# Antibody Fv design against a cyanobacterial REase AHJR-like domain-containing protein

Target sequence: MSYHKHQSLLEHRRVLTLAREYRSEGYDVTVYPDAKELPEPLSKCPVDLVARGEDSVIAVEVRTRESLTLKGLEDLRRIAETVKHIPGWVFELVVTNPRKPRNVGSTDV

Starting heavy and light chains: VH: QVQLQQPGAELVRPGASVKLSCKASGYTFTSHRINWFKQRPDQGLEWIGRIFVIDGWAHYNQKFKDKAILTVDRSSSTAYMQLSSLTSEDSAVYYCTRTTKTGTGAHALGYWGQGTSVTVSS VL: DVVMTQTPLSLPVSLGDQASISCRSSQTLLDDDGASFFHWYLQKPGQSPKLLIYKVSNRASGVPDRFSGSGSGTDFTLKISRVEAEDLGVYFCSQAYQNQITFGGGTKLEIK

Predicted structure:
Amino acid sequence: MSYHKHQSLLEHRRVLTLAREYRSEGYDVTVYPDAKELPEPLSKCPVDLVARGEDSVIAVEVRTRESLTLKGLEDLRRIAETVKHIPGWVFELVVTNPRKPRNVGSTDV
Amino acid sequence: QVQLQQPGAELVRPGASVKLSCKASGYTFTSHRINWFKQRPDQGLEWIGRIFVIDGWAHYNQKFKDKAILTVDRSSSTAYMQLSSLTSEDSAVYYCTRTTKTGTGAHALGYWGQGTSVTVSS
Amino acid sequence: DVVMTQTPLSLPVSLGDQASISCRSSQTLLDDDGASFFHWYLQKPGQSPKLLIYKVSNRASGVPDRFSGSGSGTDFTLKISRVEAEDLGVYFCSQAYQNQITFGGGTKLEIK
Repeated sequence: MSYHKHQSLLEHRRVLTLAREYRSEGYDVTVYPDAKELPEPLSKCPVDLVARGEDSVIAVEVRTRESLTLKGLEDLRRIAETVKHIPGWVFELVVTNPRKPRNVGSTDV
Repeated sequence: QVQLQQPGAELVRPGASVKLSCKASGYTFTSHRINWFKQRPDQGLEWIGRIFVIDGWAHYNQKFKDKAILTVDRSSSTAYMQLSSLTSEDSAVYYCTRTTKTGTGAHALGYWGQGTSVTVSS
Repeated sequence: DVVMTQTPLSLPVSLGDQASISCRSSQTLLDDDGASFFHWYLQKPGQSPKLLIYKVSNRASGVPDRFSGSGSGTDFTLKISRVEAEDLGVYFCSQAYQNQITFGGGTKLEIK
């Protein structure tokens, strides 16, 4: 699990609210899927959430600004490239803390 | 016209397995989920699981996770459910279904197969 | 699991009567989109179920306007303003919220 990240509380909360939002749109949502809940190319690329719709599947990663390091961006590129080659799947990055007007690194509570 | 075609009946022995088919026509097979249900006369309708035809992934009711396996064959537009280790409790009518609309309002089941009556007897 | 409880289990009627069927969920379906997953089905004798009402109150294609659905939270109702012979059968409520589908036990609408 060399690409596994530690979840911050902000990231975790956003994952849960995203899950509720996707479910309200009719998606089947798996939060923190195990390797067996992912297609084999993603079995070693953990993602925060998978939303399965009628004709597409969305793999979602949630980050804070603080977790978008050089290493974090490299990990995201690997996940995006992997997903790109899975028919019907798309990758989406969600960055929490978009409500701060001036990019100040305060906790969003 | 959207149709889900199922065989009418299957007679099987206890301990055996059966593979039920659901042949879809009249729509783009990969654009909708297929759900499966069990109906016994005095127990109503039970959801077994659904398969996402786009990627072949299935989500199961916990009650059926060791009983049922859902698969698809995209080249023949056919969904399958395999039931294993059959007992008399598995004697039922089994339906495949498709949702009415893509996207929002999911899980409204507008299209139903005619059902396959499975009888498990010696 | 969300349990759906229908009452009555059997509803004998004369043709032309008004009929009312209740469905109660064991958990609230209150969030803005929770009720979007509440539906009614009719299974006529010898047939598979057919979608009757979706999203609490929307009639499926071909369903006459004598059928109406209402409700919120945990309590949902299906009404038939004037029962016709073609309306006989078993009515099921369902919920499909939270990645699961559960059905009520059914209400048999029959002539008496």

The site on the target spanned R23 to T30, R52 to V57 and P87 to W89, along with E37. It mixed helix, strand and loop, and was rich in acidic side chains. The heavy chain supplied most of the starting interface, with the light chain reaching the region around target S24.

Residues are numbered sequentially along each chain, not by an antibody scheme. All structures and changes in binding described here were computed, not measured.

## 1. Heavy T to N at position 102 and A to P at position 106

In CDR-H3, heavy T102 rested against target E54, while heavy A106 only grazed target G26. Predicted affinity for the double variant went up, and it became the current lead.

Heavy P106 packed against target G26, and heavy N102 kept just a faint contact with target E54. Proline may have stiffened the loop and filled the space beside a glycine, although neither swap was tested alone.

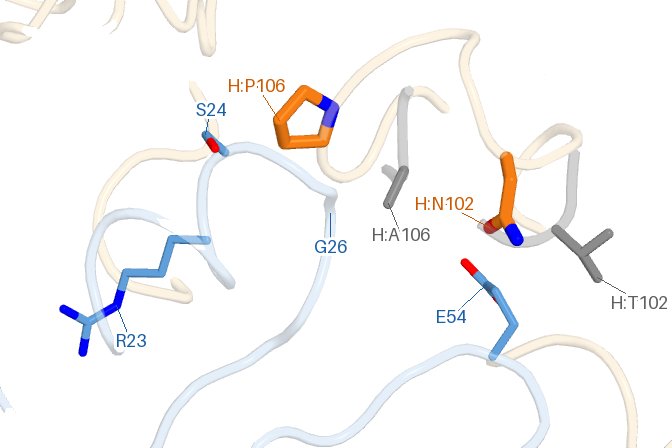
Heavy A to P at position 106 and T to N at position 102 near target R23, S24, G26 and E54, with old side chains gray, new ones orange and target residues blue. These views use one predicted model apiece and draw its polar contacts as dashes; the text goes by what most predictions agree on, which may be fewer bonds.

## 2. Heavy S to N at position 31, F to Q at position 52 and T to S at position 99

Heavy S31 brushed target E54 and D55, heavy F52 lay against target D28 and R52, and heavy T99 hydrogen-bonded to target E54. For predicted binding, the combination was beneficial, and all three swaps were carried forward.

Heavy N31 settled against target D55, while heavy S99 loosened its contact with target E54. Heavy Q52 stayed on target R52 and hydrogen-bonded to the backbone of target G53. Heavy R33 gained a hydrogen bond to the target R52 backbone and packing on G53, and heavy D55 packed against target R52. Heavy R50 and light N99 lost their packing on target D28. A better polar fit to the exposed backbone could explain the gain, but the credit belonged to the set.

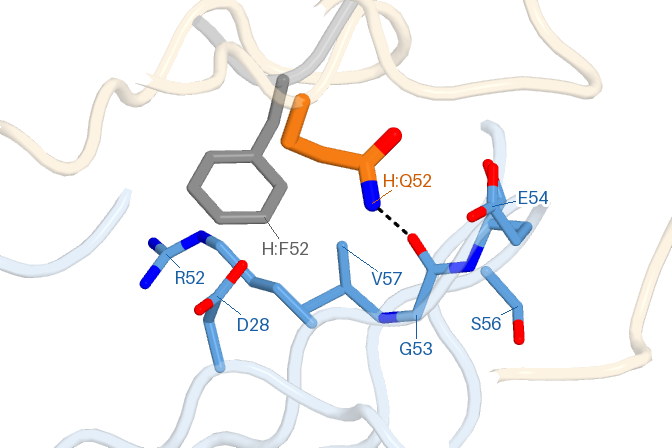
Heavy F to Q at position 52, with target D28, R52, G53 and E54.

## 3. Heavy I to P at position 54

Heavy I54, in CDR-H2, sat against target G88. Against the current lead, the proline variant lost heavily on predicted affinity and was dropped.

It could not be placed reliably on the target. Proline shortens the hydrophobic reach and restricts the backbone, either of which might have upset this loop.

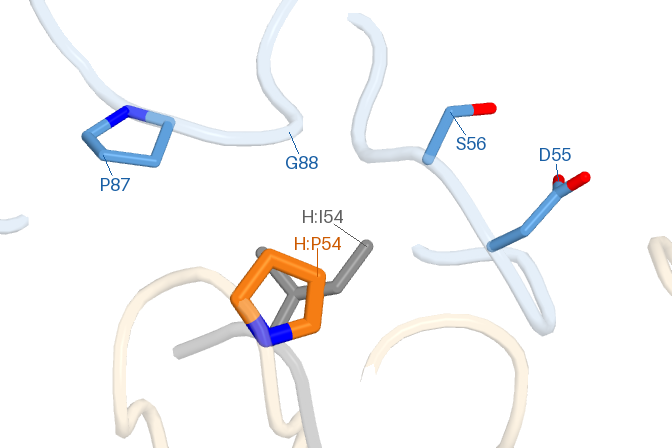
Heavy I to P at position 54, with target D55, S56, P87 and G88.

## 4. Heavy W to N at position 57

The ring of heavy W57 lay against target E37 and R52. With asparagine there, the binder was predicted to bind far less strongly, so tryptophan stayed.

No dependable binding geometry emerged. An aromatic face suits the flat, charged end of an arginine, and a small amide probably could not replace that surface.

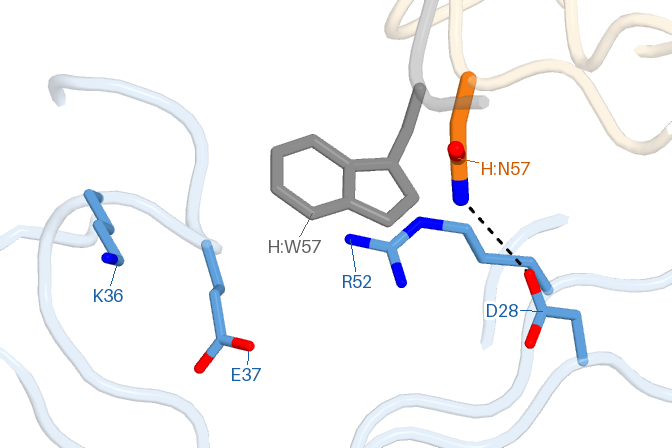
Heavy W to N at position 57, with target D28, K36, E37 and R52.

## 5. Heavy N to L at position 31 and T to R at position 104

Heavy N31 packed against target D55, and heavy T104 made glancing contact with target E25. Together, the swaps weakened the predicted interaction and were not kept.

Heavy L31 still touched target D55, but heavy R104 found no lasting partner despite the acidic surface. Leucine may have been a poorer neighbor for a carboxylate than asparagine, though the two effects could not be separated.

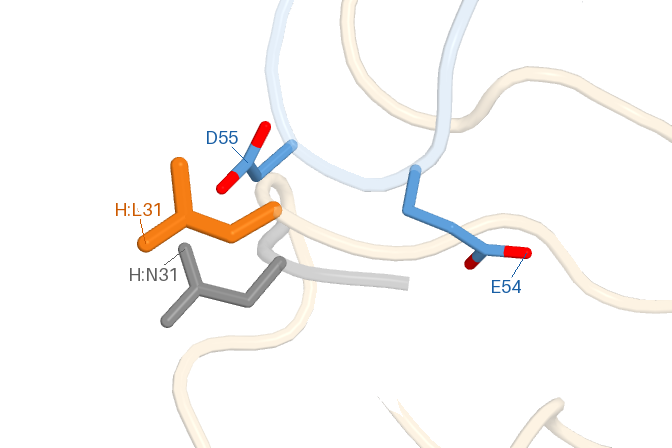
Heavy N to L at position 31, with target E54 and D55.

## 6. Heavy D to E at position 55

Heavy D55 packed against target R52 and formed a salt bridge with it. In the model, glutamate appeared to leave the binder much worse at binding, and the current lead stood.

The variant's position on the target was uncertain. Since the charge was unchanged, the extra length may have misplaced the carboxylate or disturbed the CDR-H2 turn.

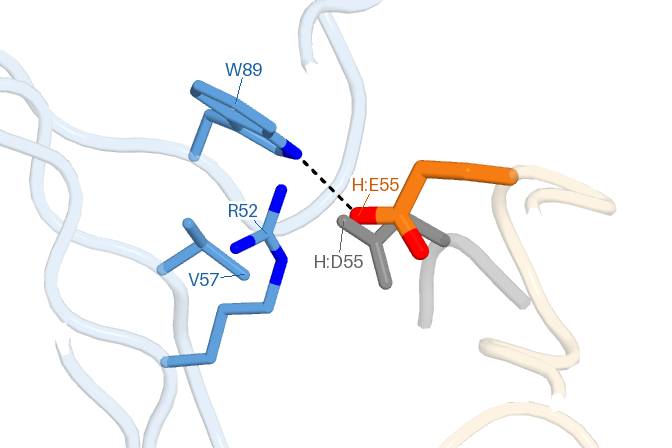
Heavy D to E at position 55, with target R52, V57 and W89.

## 7. Heavy I to L at position 54 and D to Y at position 55, light F to L at position 37

Heavy I54 contacted target G88, heavy D55 paired with target R52, and light F37 rested on target S24. Predicted affinity for this variant fell sharply, and it was set aside.

The model gave no trustworthy complex. Losing the aspartate was a plausible cause, given step 6, but either leucine could also have contributed.

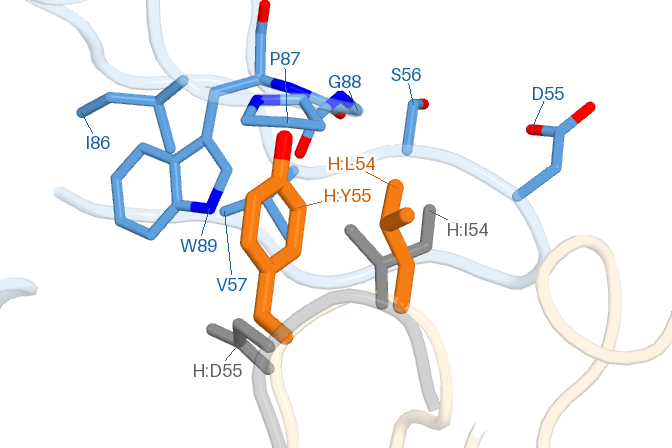
Heavy D to Y at position 55 and I to L at position 54, laid onto the earlier design's pose near target D55 to V57 and I86 to W89.

## 8. Heavy Q to F at position 52, light N to D at position 99

Heavy Q52 touched target R52 and hydrogen-bonded to the G53 backbone. Light N99, in CDR-L3, hydrogen-bonded to the backbone of target R23 and Y27 and packed against G26. The pair was detrimental to predicted binding and was not adopted.

Light D99 gained a salt bridge to target R23 and a hydrogen bond to the V29 backbone, but sat close to the like charge of target D28. Heavy F52 returned to target D28 and R52, and heavy R50 and H59 regained contacts with target D28. Heavy R33 lost its bond to the target R52 backbone and its packing on G53. Charge repulsion and the lost backbone bonds may have outweighed the gains.

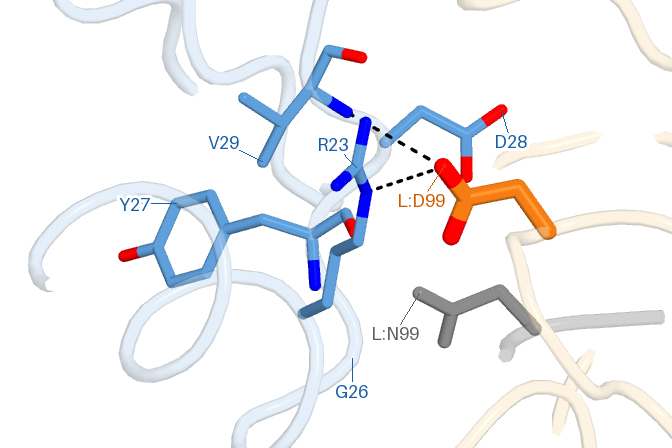
Light N to D at position 99, with target R23, G26, Y27, D28 and V29.

## 9. Heavy W to F at position 57

Heavy W57 still covered target E37 and R52. The phenylalanine variant won on predicted affinity and became the current lead.

Heavy F57 touched the same residues, so the contacts alone did not explain the gain. Read alongside step 4, the result suggested that a ring mattered here and that a compact, nonpolar one fitted better.

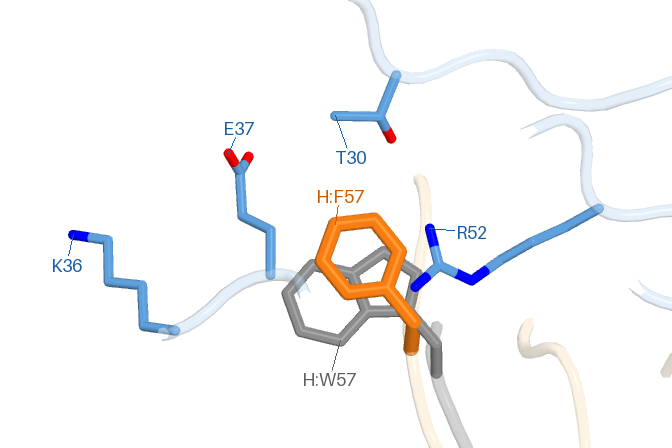
Heavy W to F at position 57, with target T30, K36, E37 and R52.

## 10. Light D to T at position 32

Light D32, in CDR-L1, had no persistent contact with the target. With threonine, the binder was expected to bind more strongly, and the swap was retained.

Light T32 also stayed clear of the target, leaving no direct explanation. Removing a negative charge may have eased longer-range repulsion from the acidic site.

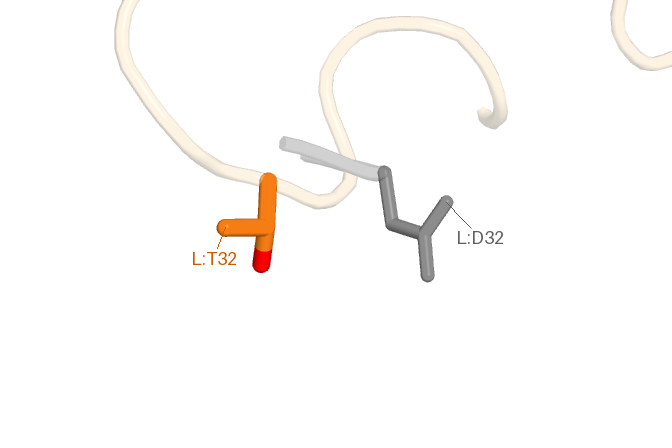
Light D to T at position 32, with the old binder laid onto the new pose and no target residue near enough to draw.

## 11. Heavy H to Y at position 32, light F to L at position 37

Heavy H32 skimmed target E54, and light F37 packed against target S24. These swaps weakened the modelled interaction, and both were discarded.

Heavy Y32 remained marginal to the interface, while light L37 no longer held contact with the target. The lost ring packing was the more visible explanation, but it was not isolated.

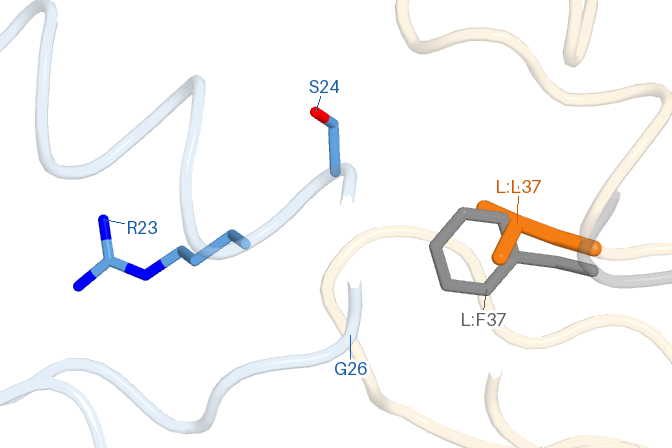
Light F to L at position 37, with target R23, S24 and G26.

## 12. Heavy F to Y at position 57

Heavy F57 lay against target E37 and R52. In the model, tyrosine appeared to leave the binder worse at binding, so phenylalanine remained.

Heavy Y57 kept that packing and added a hydrogen bond to target E37. However, heavy I54 moved toward target P87 and away from target D55, S56 and V57. Accommodating the hydroxyl may have shifted CDR-H2 and cost more than the bond returned.

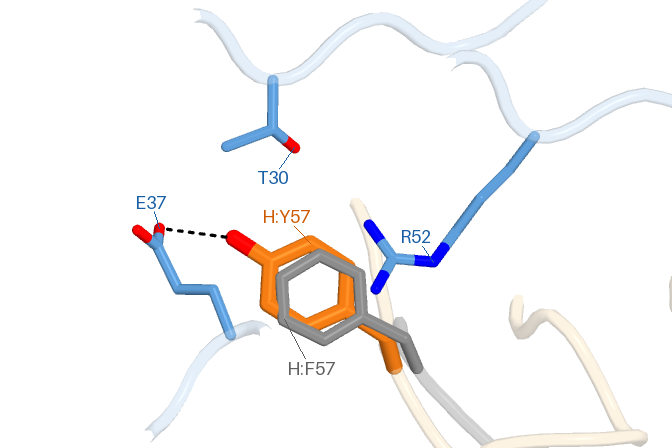
Heavy F to Y at position 57, with target T30, E37 and R52.

## 13. Heavy R to F at position 33, light D to E at position 33 and N to S at position 99

Heavy R33 formed salt bridges with target D28 and E54, hydrogen-bonded to the G26 and R52 backbone, and packed against G53 and E54. Light D33 grazed target S24, and light N99 engaged target R23, G26 and Y27. Predicted affinity went down, and the current lead was unchanged.

Heavy F33 packed along target R52 to E54 and kept its own backbone bond to E54, but the arginine's polar network was gone. Light E33 packed against target S24. Light S99 kept the target Y27 bond and added one to D28, losing R23 and G26. Removing the positive charge between acidic target residues was the likeliest cost, though it was not tested alone.

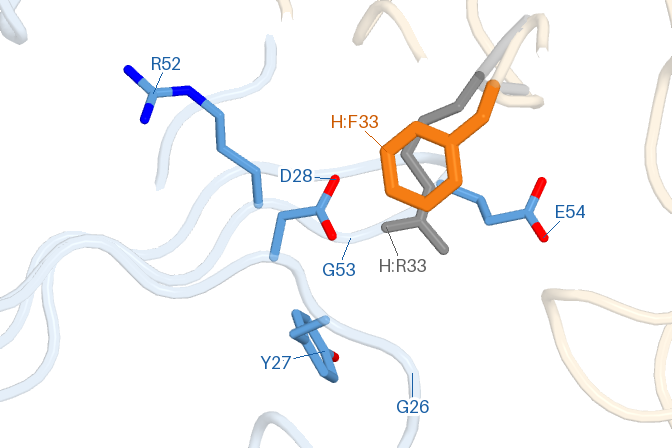
Heavy R to F at position 33, with target G26, D28, R52, G53 and E54.

## 14. Heavy S to H at position 99

In the current lead, heavy S99 hydrogen-bonded to target E54. Histidine was roughly neutral for predicted binding, and serine was kept.

Heavy H99 packed against target E54 instead, perhaps making up for the lost bond.

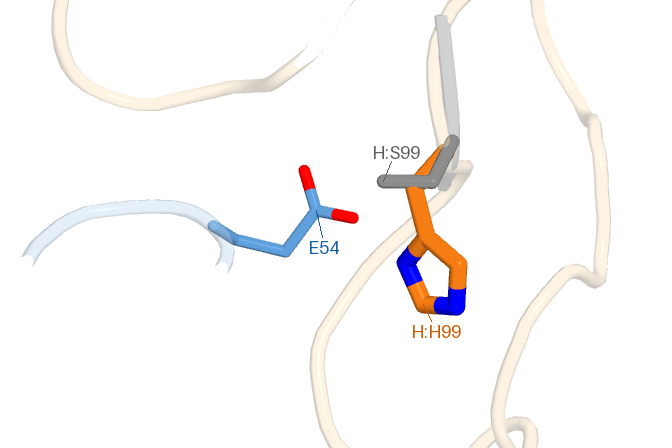
Heavy S to H at position 99, with target E54.

## The best design and what the target wants

The best design was the lead from step 10. Its heavy chain carried N31, Q52, F57, S99, N102 and P106, and its light chain carried T32. It was predicted to bind far better than the start, with a confidently modelled interface.

Final sequences: VH: QVQLQQPGAELVRPGASVKLSCKASGYTFTNHRINWFKQRPDQGLEWIGRIQVIDGFAHYNQKFKDKAILTVDRSSSTAYMQLSSLTSEDSAVYYCTRSTKNGTGPHALGYWGQGTSVTVSS VL: DVVMTQTPLSLPVSLGDQASISCRSSQTLLDTDGASFFHWYLQKPGQSPKLLIYKVSNRASGVPDRFSGSGSGTDFTLKISRVEAEDLGVYFCSQAYQNQITFGGGTKLEIK

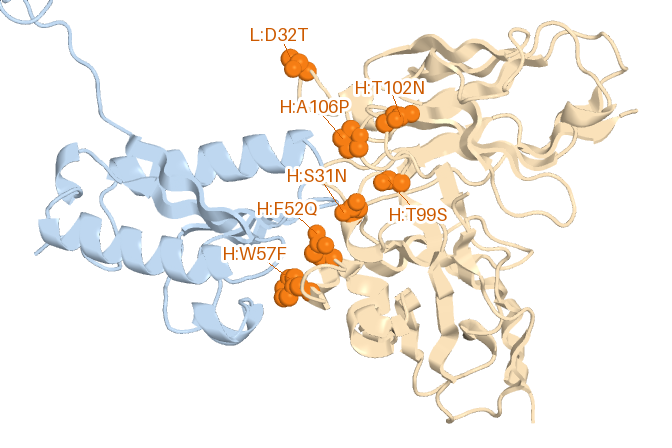
The whole final complex, with the target pale blue, the binder pale orange and side chains that differ from the start as orange spheres.

The predictions favored a closely fitted CDR-H2, where single swaps gave the clearest evidence. That meant isoleucine at heavy 54 against target D55 to V57 and G88, a short acid at heavy 55 for target R52, and phenylalanine at heavy 57 over target E37 and R52.

Evidence from combined swaps supported arginine at heavy 33 between target D28 and E54, with heavy R50, never varied, also pairing with D28. It favored neutral amides at heavy 31, heavy 52 and light 99, the latter two bonding to target backbone. Heavy P106 on target G26 and light F37 on target S24 completed the packing. Heavy 99 tolerated serine or histidine, and light 32 did better with threonine than aspartate.

The predictions argued against proline at heavy 54, a longer acid at heavy 55, and removing or hydroxylating the ring at heavy 57. Less firmly, they discouraged placing an acid beside target D28, or giving up established packing and backbone bonds for a new polar contact.